Target: TIGR02450 family Trp-rich protein, from unclassified Ferrovum: MANNINSKKLLLSKWTAVYPTNKEKHHMVIQVIYIDKDHLIPDKIVMEALINHRQWQMDWQELKNTDNWLPGWR
Starting binder, a nanobody, numbered sequentially along the chain: QVQLQESGGGLVQPGGSLRLSCAASGSISSYLAMGWYRQAPGKQREQVATIIGGIYIEYADSVKGRFTISRDNAKNTVYLQMNSLKPEDTAVYYCNAEVILPDGDFSDSWGQGTQVTVSS

Co-folded model of the target and the binder:
Amino acid sequence: MANNINSKKLLLSKWTAVYPTNKEKHHMVIQVIYIDKDHLIPDKIVMEALINHRQWQMDWQELKNTDNWLPGWR
Amino acid sequence: QVQLQESGGGLVQPGGSLRLSCAASGSISSYLAMGWYRQAPGKQREQVATIIGGIYIEYADSVKGRFTISRDNAKNTVYLQMNSLKPEDTAVYYCNAEVILPDGDFSDSWGQGTQVTVSS
């Protein structure tokens, strides 16, 4: 099962970790990194955990995995 | 339990200005987002302006450059400054807060709404 993601709405999208570590449950995409210079093809995102403002890069498509991510804050 | 109280709505002429206020009360551990939504008769509720994580701001395209959201953290109050108002801004404006309660639970809370009417 996979999350249905409109990649044009990735920036500032809200996410909940299914199995949070370090109390990092609620997240937001704060940057989208594109393969192409016209910004049409997303590659990576910068996620921020809202509890501690920790940021990291990950593949944007990892958000499709419903075992790890729920859309929205829950 | 979180309670949101809106104020500042009213009747205004096109081109006029209004400032909405929304005060949050109750036991709250942290704020994830606060903001404003609006709903006109027969239409779906839409986002107007949101402050996320206390620093990231998002506006609906239809209000960019005319509306400004701000927050007074000491008063747990969010404001919406609405300038250059148009008849299409007529709607009930709802305050929304997404918070973490002291027990760690998430809460998505809404005010009862304040009417904004822009009429010639």

Every structure and every outcome here is computed: the effects are scores a structure prediction model gives to the interface, and no experiment has confirmed them.

### Candidate 1

Q: The parent, here the starting nanobody, has Ile52 and Tyr56 in CDR2. What does the double replacement I52Y/Y56F do?

A: It comes out behind in the prediction, so the parent stays. In the parent, Ile52 lies against the target's Met28 and Trp73, while Tyr56 covers the target's Leu12, Met28, Ile30 and Glu48 and hydrogen-bonds to Glu48. The model doesn't settle on a reliable placement for the variant, so its new contacts can't be read. Phe lacks the hydroxyl that Tyr offers Glu48, which may matter, but the two replacements can't be separated.

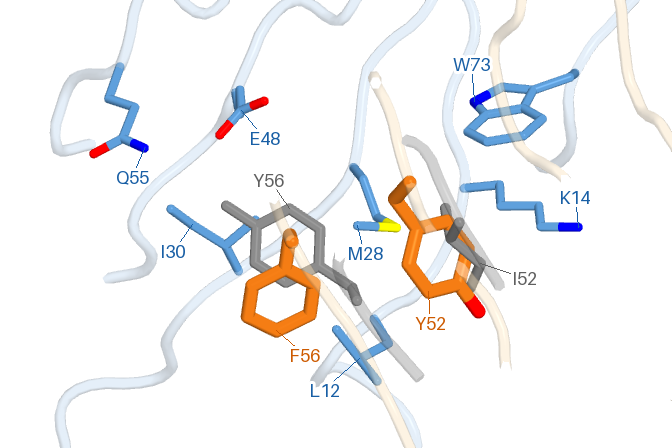
Close-up of I52Y/Y56F, with the old side chains in gray, the new ones in orange and the target's residues, including Met28, Glu48 and Trp73, in blue. In every panel, a dashed line is a polar contact in that particular model; the text goes by what most predictions agree on, which may be fewer bonds.

### Candidate 2

Q: Leu32 sits in CDR1 and Gly53 in CDR2. How does L32A/G53A fare?

A: Behind the parent again, and it is not carried forward. Leu32 nestles among the target's His26, Leu50 and Trp73; Gly53 only grazes the target's Leu50 and His53. The variant's placement is too uncertain to show what replaces these contacts. Ala is much smaller than Leu, so lost hydrophobic surface at position 32 is a plausible cause, though G53A came along with it.

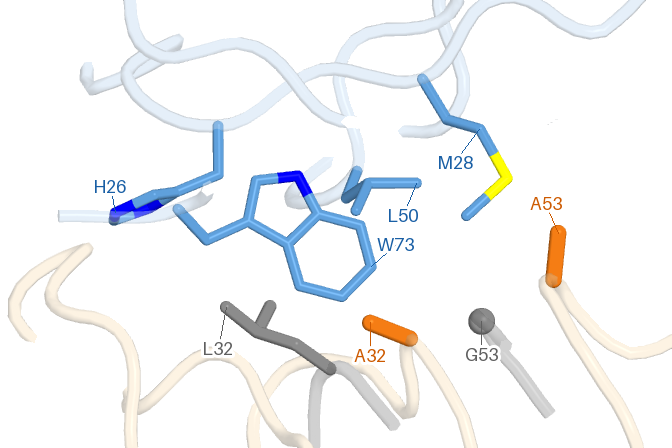
Close-up of L32A/G53A beside the target's His26, Met28, Leu50 and Trp73.

### Candidate 3

Q: Phe106 belongs to CDR3. What follows when Y56M is joined with F106E?

A: The pair comes out behind in the prediction, and the parent is kept. Tyr56 loses its aromatic ring and hydroxyl, and with them the means to hydrogen-bond to the target's Glu48 as before. Phe106, which rests on the target's Trp73 and Arg74, becomes a charged Glu. The model gives no dependable view of the new contacts, so neither replacement can be singled out.

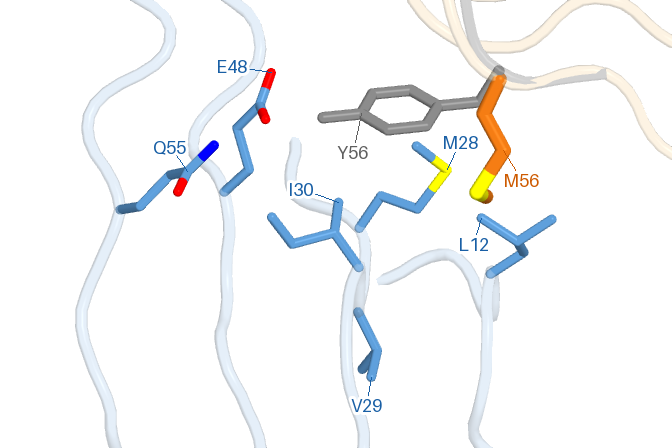
Close-up of Y56M, laid onto the parent's pose, near the target's Leu12, Met28, Ile30 and Glu48.

### Candidate 4

Q: Now a single replacement in CDR2: G53Y. Does a large aromatic side chain help here?

A: No: the candidate falls behind the parent, which remains in place. Gly53 makes only glancing contact with the target's Leu50 and His53. Tyr is far bulkier, and a likely reading is that the site has little room for it. The uncertain placement of the variant leaves that as an inference.

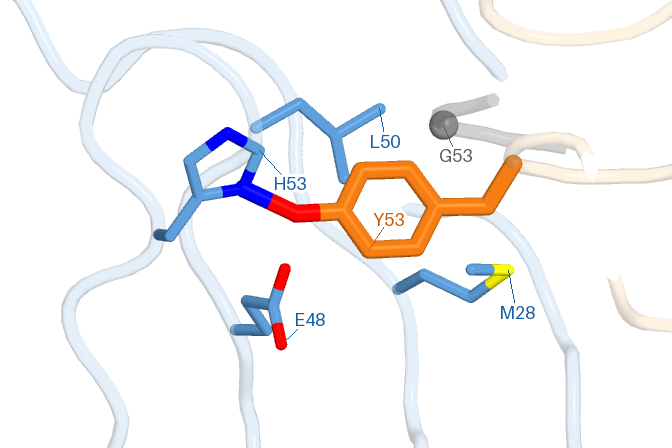
Close-up of G53Y with the target's Met28, Glu48, Leu50 and His53.

### Candidate 5

Q: Y56M returns, this time with F106Y in CDR3. Where does the pair land?

A: Behind the parent, which is retained. Before the change, Tyr56 has its hydrogen bond to the target's Glu48 and Phe106 lies on the target's Trp73 and Arg74. F106Y keeps an aromatic ring, whereas Y56M gives one up along with the hydroxyl, so the loss at 56 may weigh more. The test doesn't isolate it, and the new contacts are unresolved.

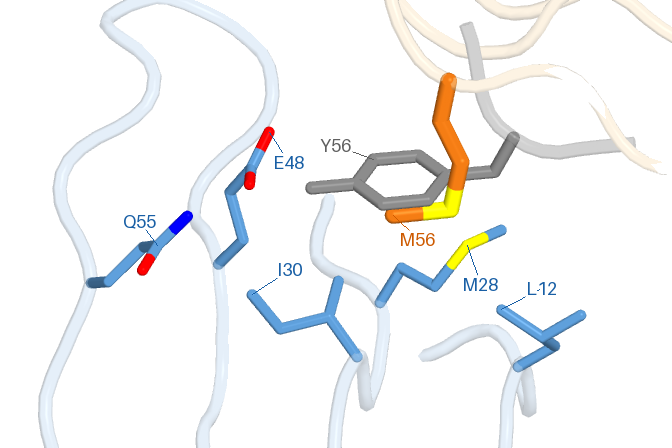
Close-up of Y56M with the target's Leu12, Met28, Ile30 and Glu48.

### Candidate 6

Q: Ile55 is in CDR2 and Ile100 in CDR3. What does I55R/I100V bring?

A: This candidate comes out ahead in the prediction and becomes the new parent. Ile55 has no steady contact with the target; Arg55 forms a salt bridge with the target's Glu48 and lies against its His53. Ile100 touches the target's His26, and the shorter Val100 merely skims it. Pairing opposite charges at position 55 is the likelier source of the gain, though the replacements were made together.

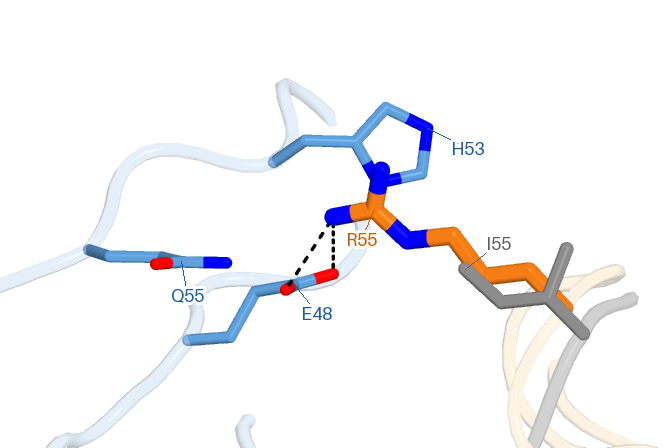
Close-up of I55R with the target's Glu48, His53 and Gln55.

### Candidate 7

Q: On this new parent, L32F in CDR1 is combined with G53S in CDR2. What is the effect?

A: A large drop: the candidate finishes far behind, and the parent stands. Leu32 still sits among the target's His26, Leu50 and Trp73, with Gly53 grazing Leu50 and His53. Phe is hydrophobic too, so polarity can't explain a problem at 32; its different size and shape might. The model offers no trustworthy placement to check this, and G53S may contribute.

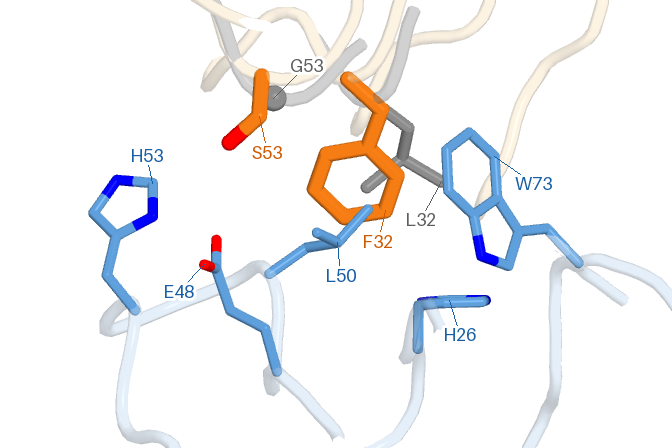
Close-up of L32F/G53S near the target's His26, Leu50, His53 and Trp73.

### Candidate 8

Q: Glu98 is in CDR3. What happens when Y56K and E98R put two positive charges into the binder?

A: The prediction places it far behind, and it is dropped. In the parent, Glu98 forms a salt bridge with the target's Lys14 and leans on its Trp73, while Tyr56 meets the target's Met28, Ile30 and Glu48. Arg98 would set like charge against Lys14, a probable source of repulsion. The share due to Y56K is unknown, and the variant's own contacts are not reliably modelled.

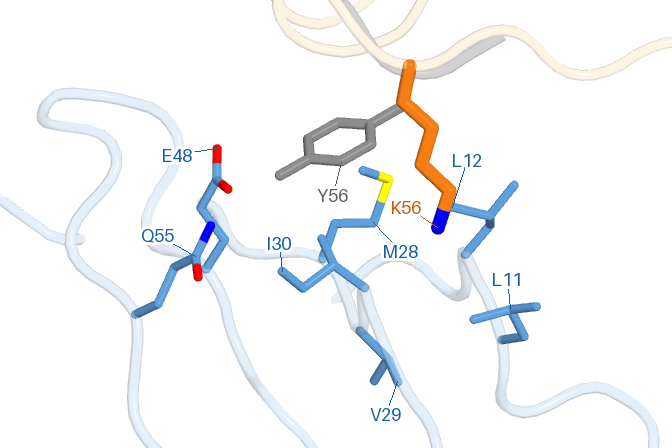
Close-up of Y56K, laid onto the parent's pose, near the target's Leu12, Met28, Ile30 and Glu48.

### Candidate 9

Q: How does the parent respond to I52V in CDR2 with V100N in CDR3?

A: Poorly: the candidate trails by a wide margin, and the parent is unchanged. Ile52 lies on the target's Met28 and Trp73, and Val is a slightly smaller hydrophobic residue. Val100 hardly reaches the target's His26, and Asn makes that position polar. Such modest contact changes don't explain so large a fall, and the new placement is unclear.

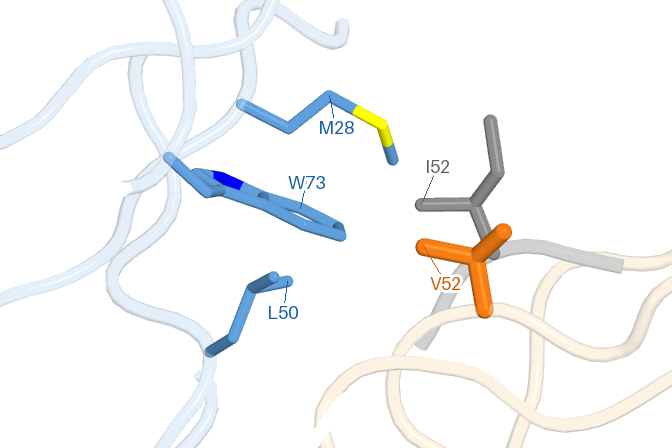
Close-up of I52V with the target's Met28, Leu50 and Trp73.

### Candidate 10

Q: L32W is tried alone in CDR1. What does the largest aromatic side chain do here?

A: It leaves the candidate far behind in the prediction, so Leu32 stays. Leu32 touches the target's His26, Leu50 and Trp73 together. Trp is hydrophobic but much larger, and may not fit the space Leu fills. No dependable new contacts are available, but here the outcome belongs to position 32 alone.

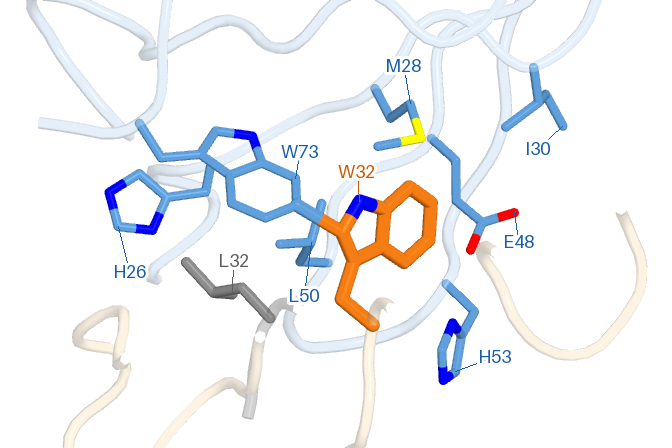
Close-up of L32W with the target's His26, Leu50, His53 and Trp73.

### Candidate 11

Q: Ser30 is in CDR1. What does S30F do when paired with F106Y in CDR3?

A: The pair comes out far ahead and becomes the parent. Ser30 has no steady contact with the target, whereas Phe30 covers the target's Leu50 and Ile51. Tyr106 keeps the contacts Phe106 had, with the target's Trp73 and Arg74. The added hydrophobic contact at 30 is the clearest visible change, but a contribution from F106Y can't be excluded.

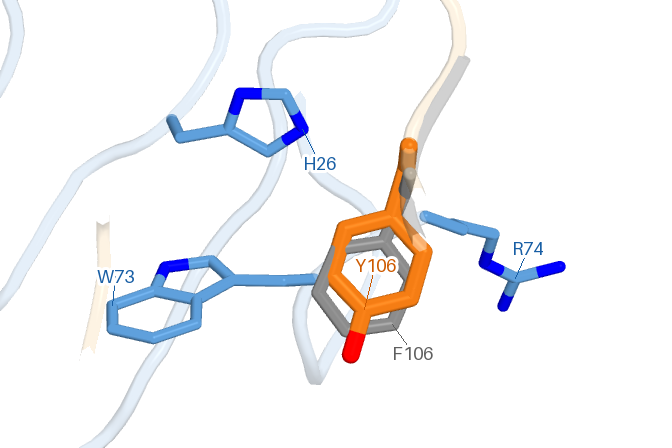
Close-up of F106Y with the target's His26, Trp73 and Arg74.

### Candidate 12

Q: L32I swaps one hydrophobic residue for another in CDR1, while G53R adds a charge in CDR2. What is the result?

A: Far behind the parent, which is kept. Leu32 contacts the target's His26, Leu50 and Trp73; Gly53 just brushes Leu50 and His53. Ile matches Leu in size but not in shape, while Arg is far larger than Gly, so crowding at 53 is one possibility. The variant's contacts remain unresolved, and the blame can't be divided.

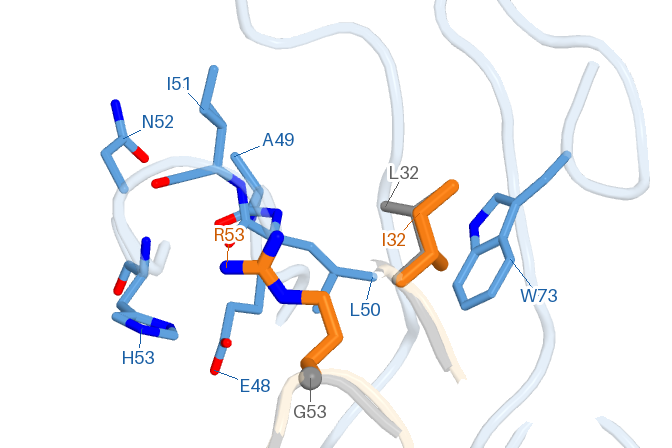
Close-up of L32I/G53R, laid onto the parent's pose, near the target's Glu48, Leu50, His53 and Trp73.

### Candidate 13

Q: What if both Leu32 in CDR1 and Glu98 in CDR3 become Phe, as L32F/E98F?

A: The candidate comes out far behind, and the parent holds. This time the new contacts can be read. Phe32 meets the target's Leu50, Ile51 and His53, and Phe98 meets its His26, Leu50 and Trp73, but the salt bridge to the target's Lys14 is gone. The binder also shifts: Ile52 leaves Trp73 and Arg55 leaves His53, while Tyr56 gains Leu12. Losing the charge pair probably hurts, since the added hydrophobic contacts don't make up the difference.

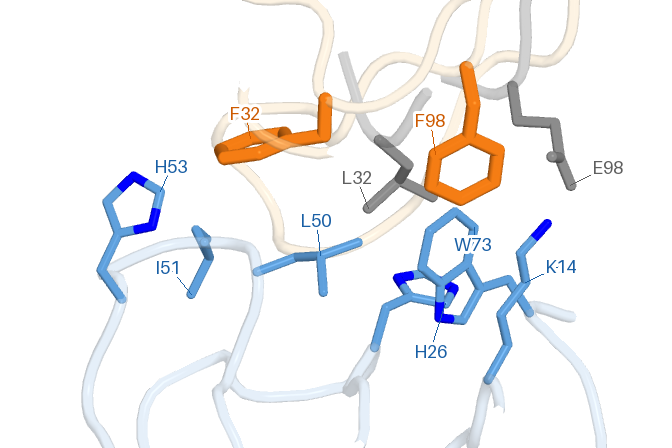
Close-up of L32F/E98F with the target's Lys14, His26, Leu50 and Trp73.

### Candidate 14

Q: The same L32F is now joined by E98K in CDR3. How does it compare?

A: It, too, is far behind in the prediction, and nothing is carried forward. Glu98 had paired with the target's Lys14; Lys98 would bring a second positive charge there, so repulsion is a reasonable inference. L32F also disturbs Leu32's place beside the target's His26, Leu50 and Trp73, and no reliable placement separates the two effects.

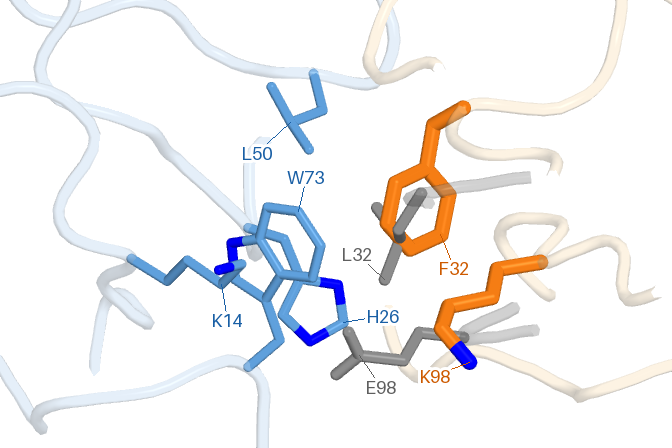
Close-up of L32F/E98K with the target's Lys14, His26, Leu50 and Trp73.

### Candidate 15

Q: R55I restores the original CDR2 residue, and Y106E puts a negative charge in CDR3. What does the prediction say?

A: Far behind; the parent keeps Arg55 and Tyr106. Ile55 loses both the salt bridge to the target's Glu48 and the contact with its His53. Glu106 gains a salt bridge to the target's Lys25 and a hydrogen bond to His26, yet gives up Trp73. New polar contacts evidently don't offset the combined losses, though which loss matters more is open.

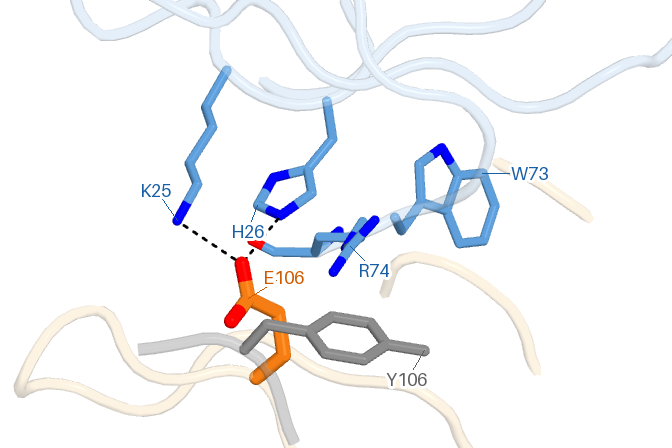
Close-up of Y106E with the target's Lys25, His26, Trp73 and Arg74.

### Candidate 16

Q: What comes of F30M in CDR1 together with Y56F in CDR2?

A: The candidate ends up behind, and the parent remains. Met30 keeps contact with the target's Leu50 and Ile51. Phe56 gains the target's Leu12 but loses the hydrogen bond to Glu48, and Arg55 no longer rests on His53. The missing hydroxyl at 56 is the likeliest reason, although F30M is not cleared.

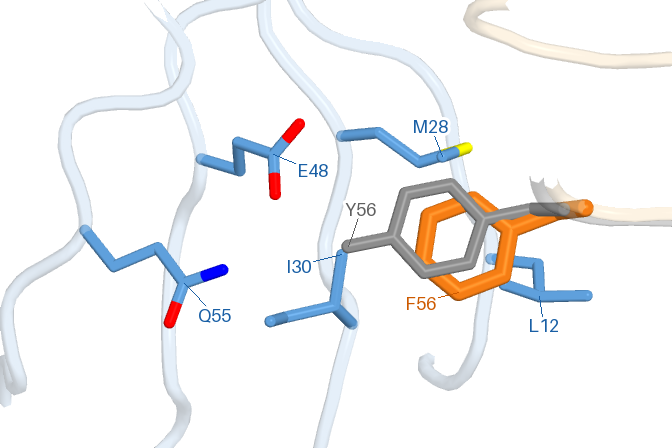
Close-up of Y56F with the target's Leu12, Met28, Ile30 and Glu48.

### Candidate 17

Q: Two CDR1 positions change as F30L/L32F. Does moving the aromatic ring from 30 to 32 work?

A: It comes out far behind, leaving the parent as it was. Phe30 covers the target's Leu50 and Ile51, and Leu32 sits by its His26, Leu50 and Trp73. Both sites stay hydrophobic, so the shapes of the side chains may be what matters. The variant's contacts are too uncertain to confirm it.

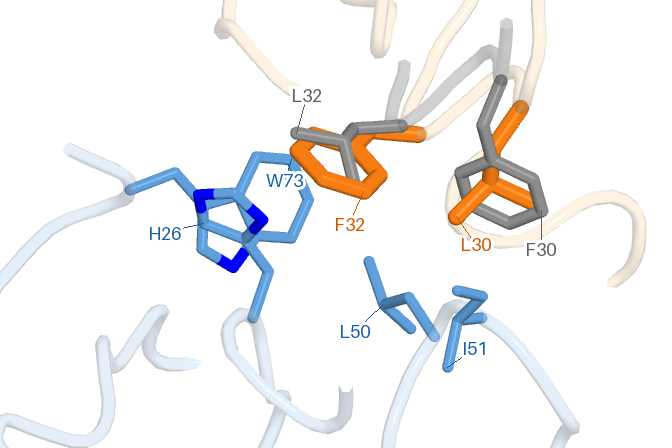
Close-up of F30L/L32F with the target's His26, Leu50, Ile51 and Trp73.

### Candidate 18

Q: Glu58, in CDR2, lies against the target's Leu12. What does the single replacement E58V do?

A: It comes out ahead in the prediction and is carried forward. Val58 touches Leu12 only lightly, so more contact is not the explanation. Removing a charge from beside a hydrophobic residue may be what helps.

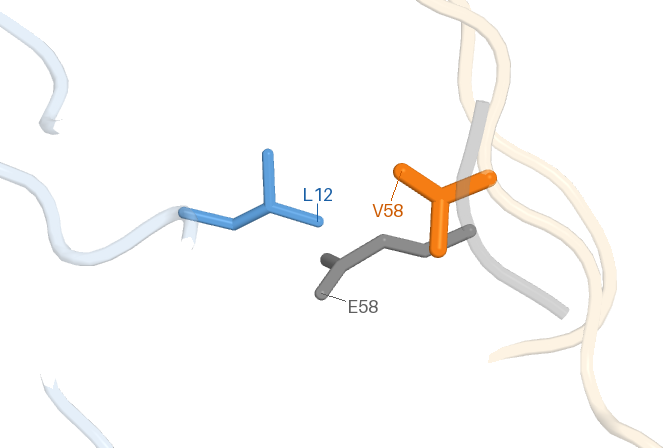
Close-up of E58V with the target's Leu12.

### The final design

The overall best is this last parent, predicted far ahead of the start and carrying S30F, I55R, E58V, I100V and F106Y: QVQLQESGGGLVQPGGSLRLSCAASGSISFYLAMGWYRQAPGKQREQVATIIGGRYIVYADSVKGRFTISRDNAKNTVYLQMNSLKPEDTAVYYCNAEVVLPDGDYSDSWGQGTQVTVSS

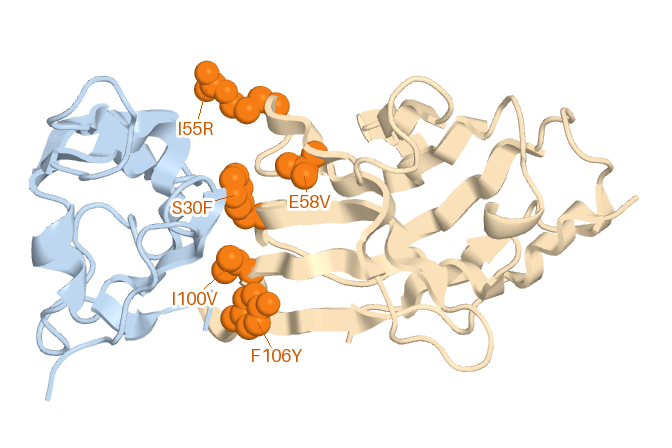
The whole final complex, with the target in pale blue, the binder in pale orange and the side chains that differ from the start as orange spheres.

### What this target wants from a binder

The predictions favor a hydrophobic centre ringed by well-placed polar contacts. At the centre, Leu32 serves the target's His26, Leu50 and Trp73. Trp fails there on its own, and Ala, Phe and Ile fail in combinations, so keeping Leu is the safest reading. Phe30 extends this surface over Leu50 and Ile51, and Ile52 covers Met28 and Trp73.

Around it, Tyr56 suits a position needing both an aromatic ring and a hydrogen bond to the target's Glu48; Phe, Met and Lys all came out behind, always alongside another replacement. Glu98 answers the target's Lys14, and its Arg, Lys and Phe versions all fell far behind, again in pairs. Arg55 is favored near Glu48 and His53, though in the final model it hydrogen-bonds to His53 and the salt bridge to Glu48 is no longer seen. An aromatic residue at 106 suits Trp73 and Arg74, while Glu there appeared only in losing pairs.

What to avoid: bulk at Gly53, where Tyr alone loses ground; positive charge facing Lys14; and a charge at position 58 beside Leu12, where Val is predicted to do better.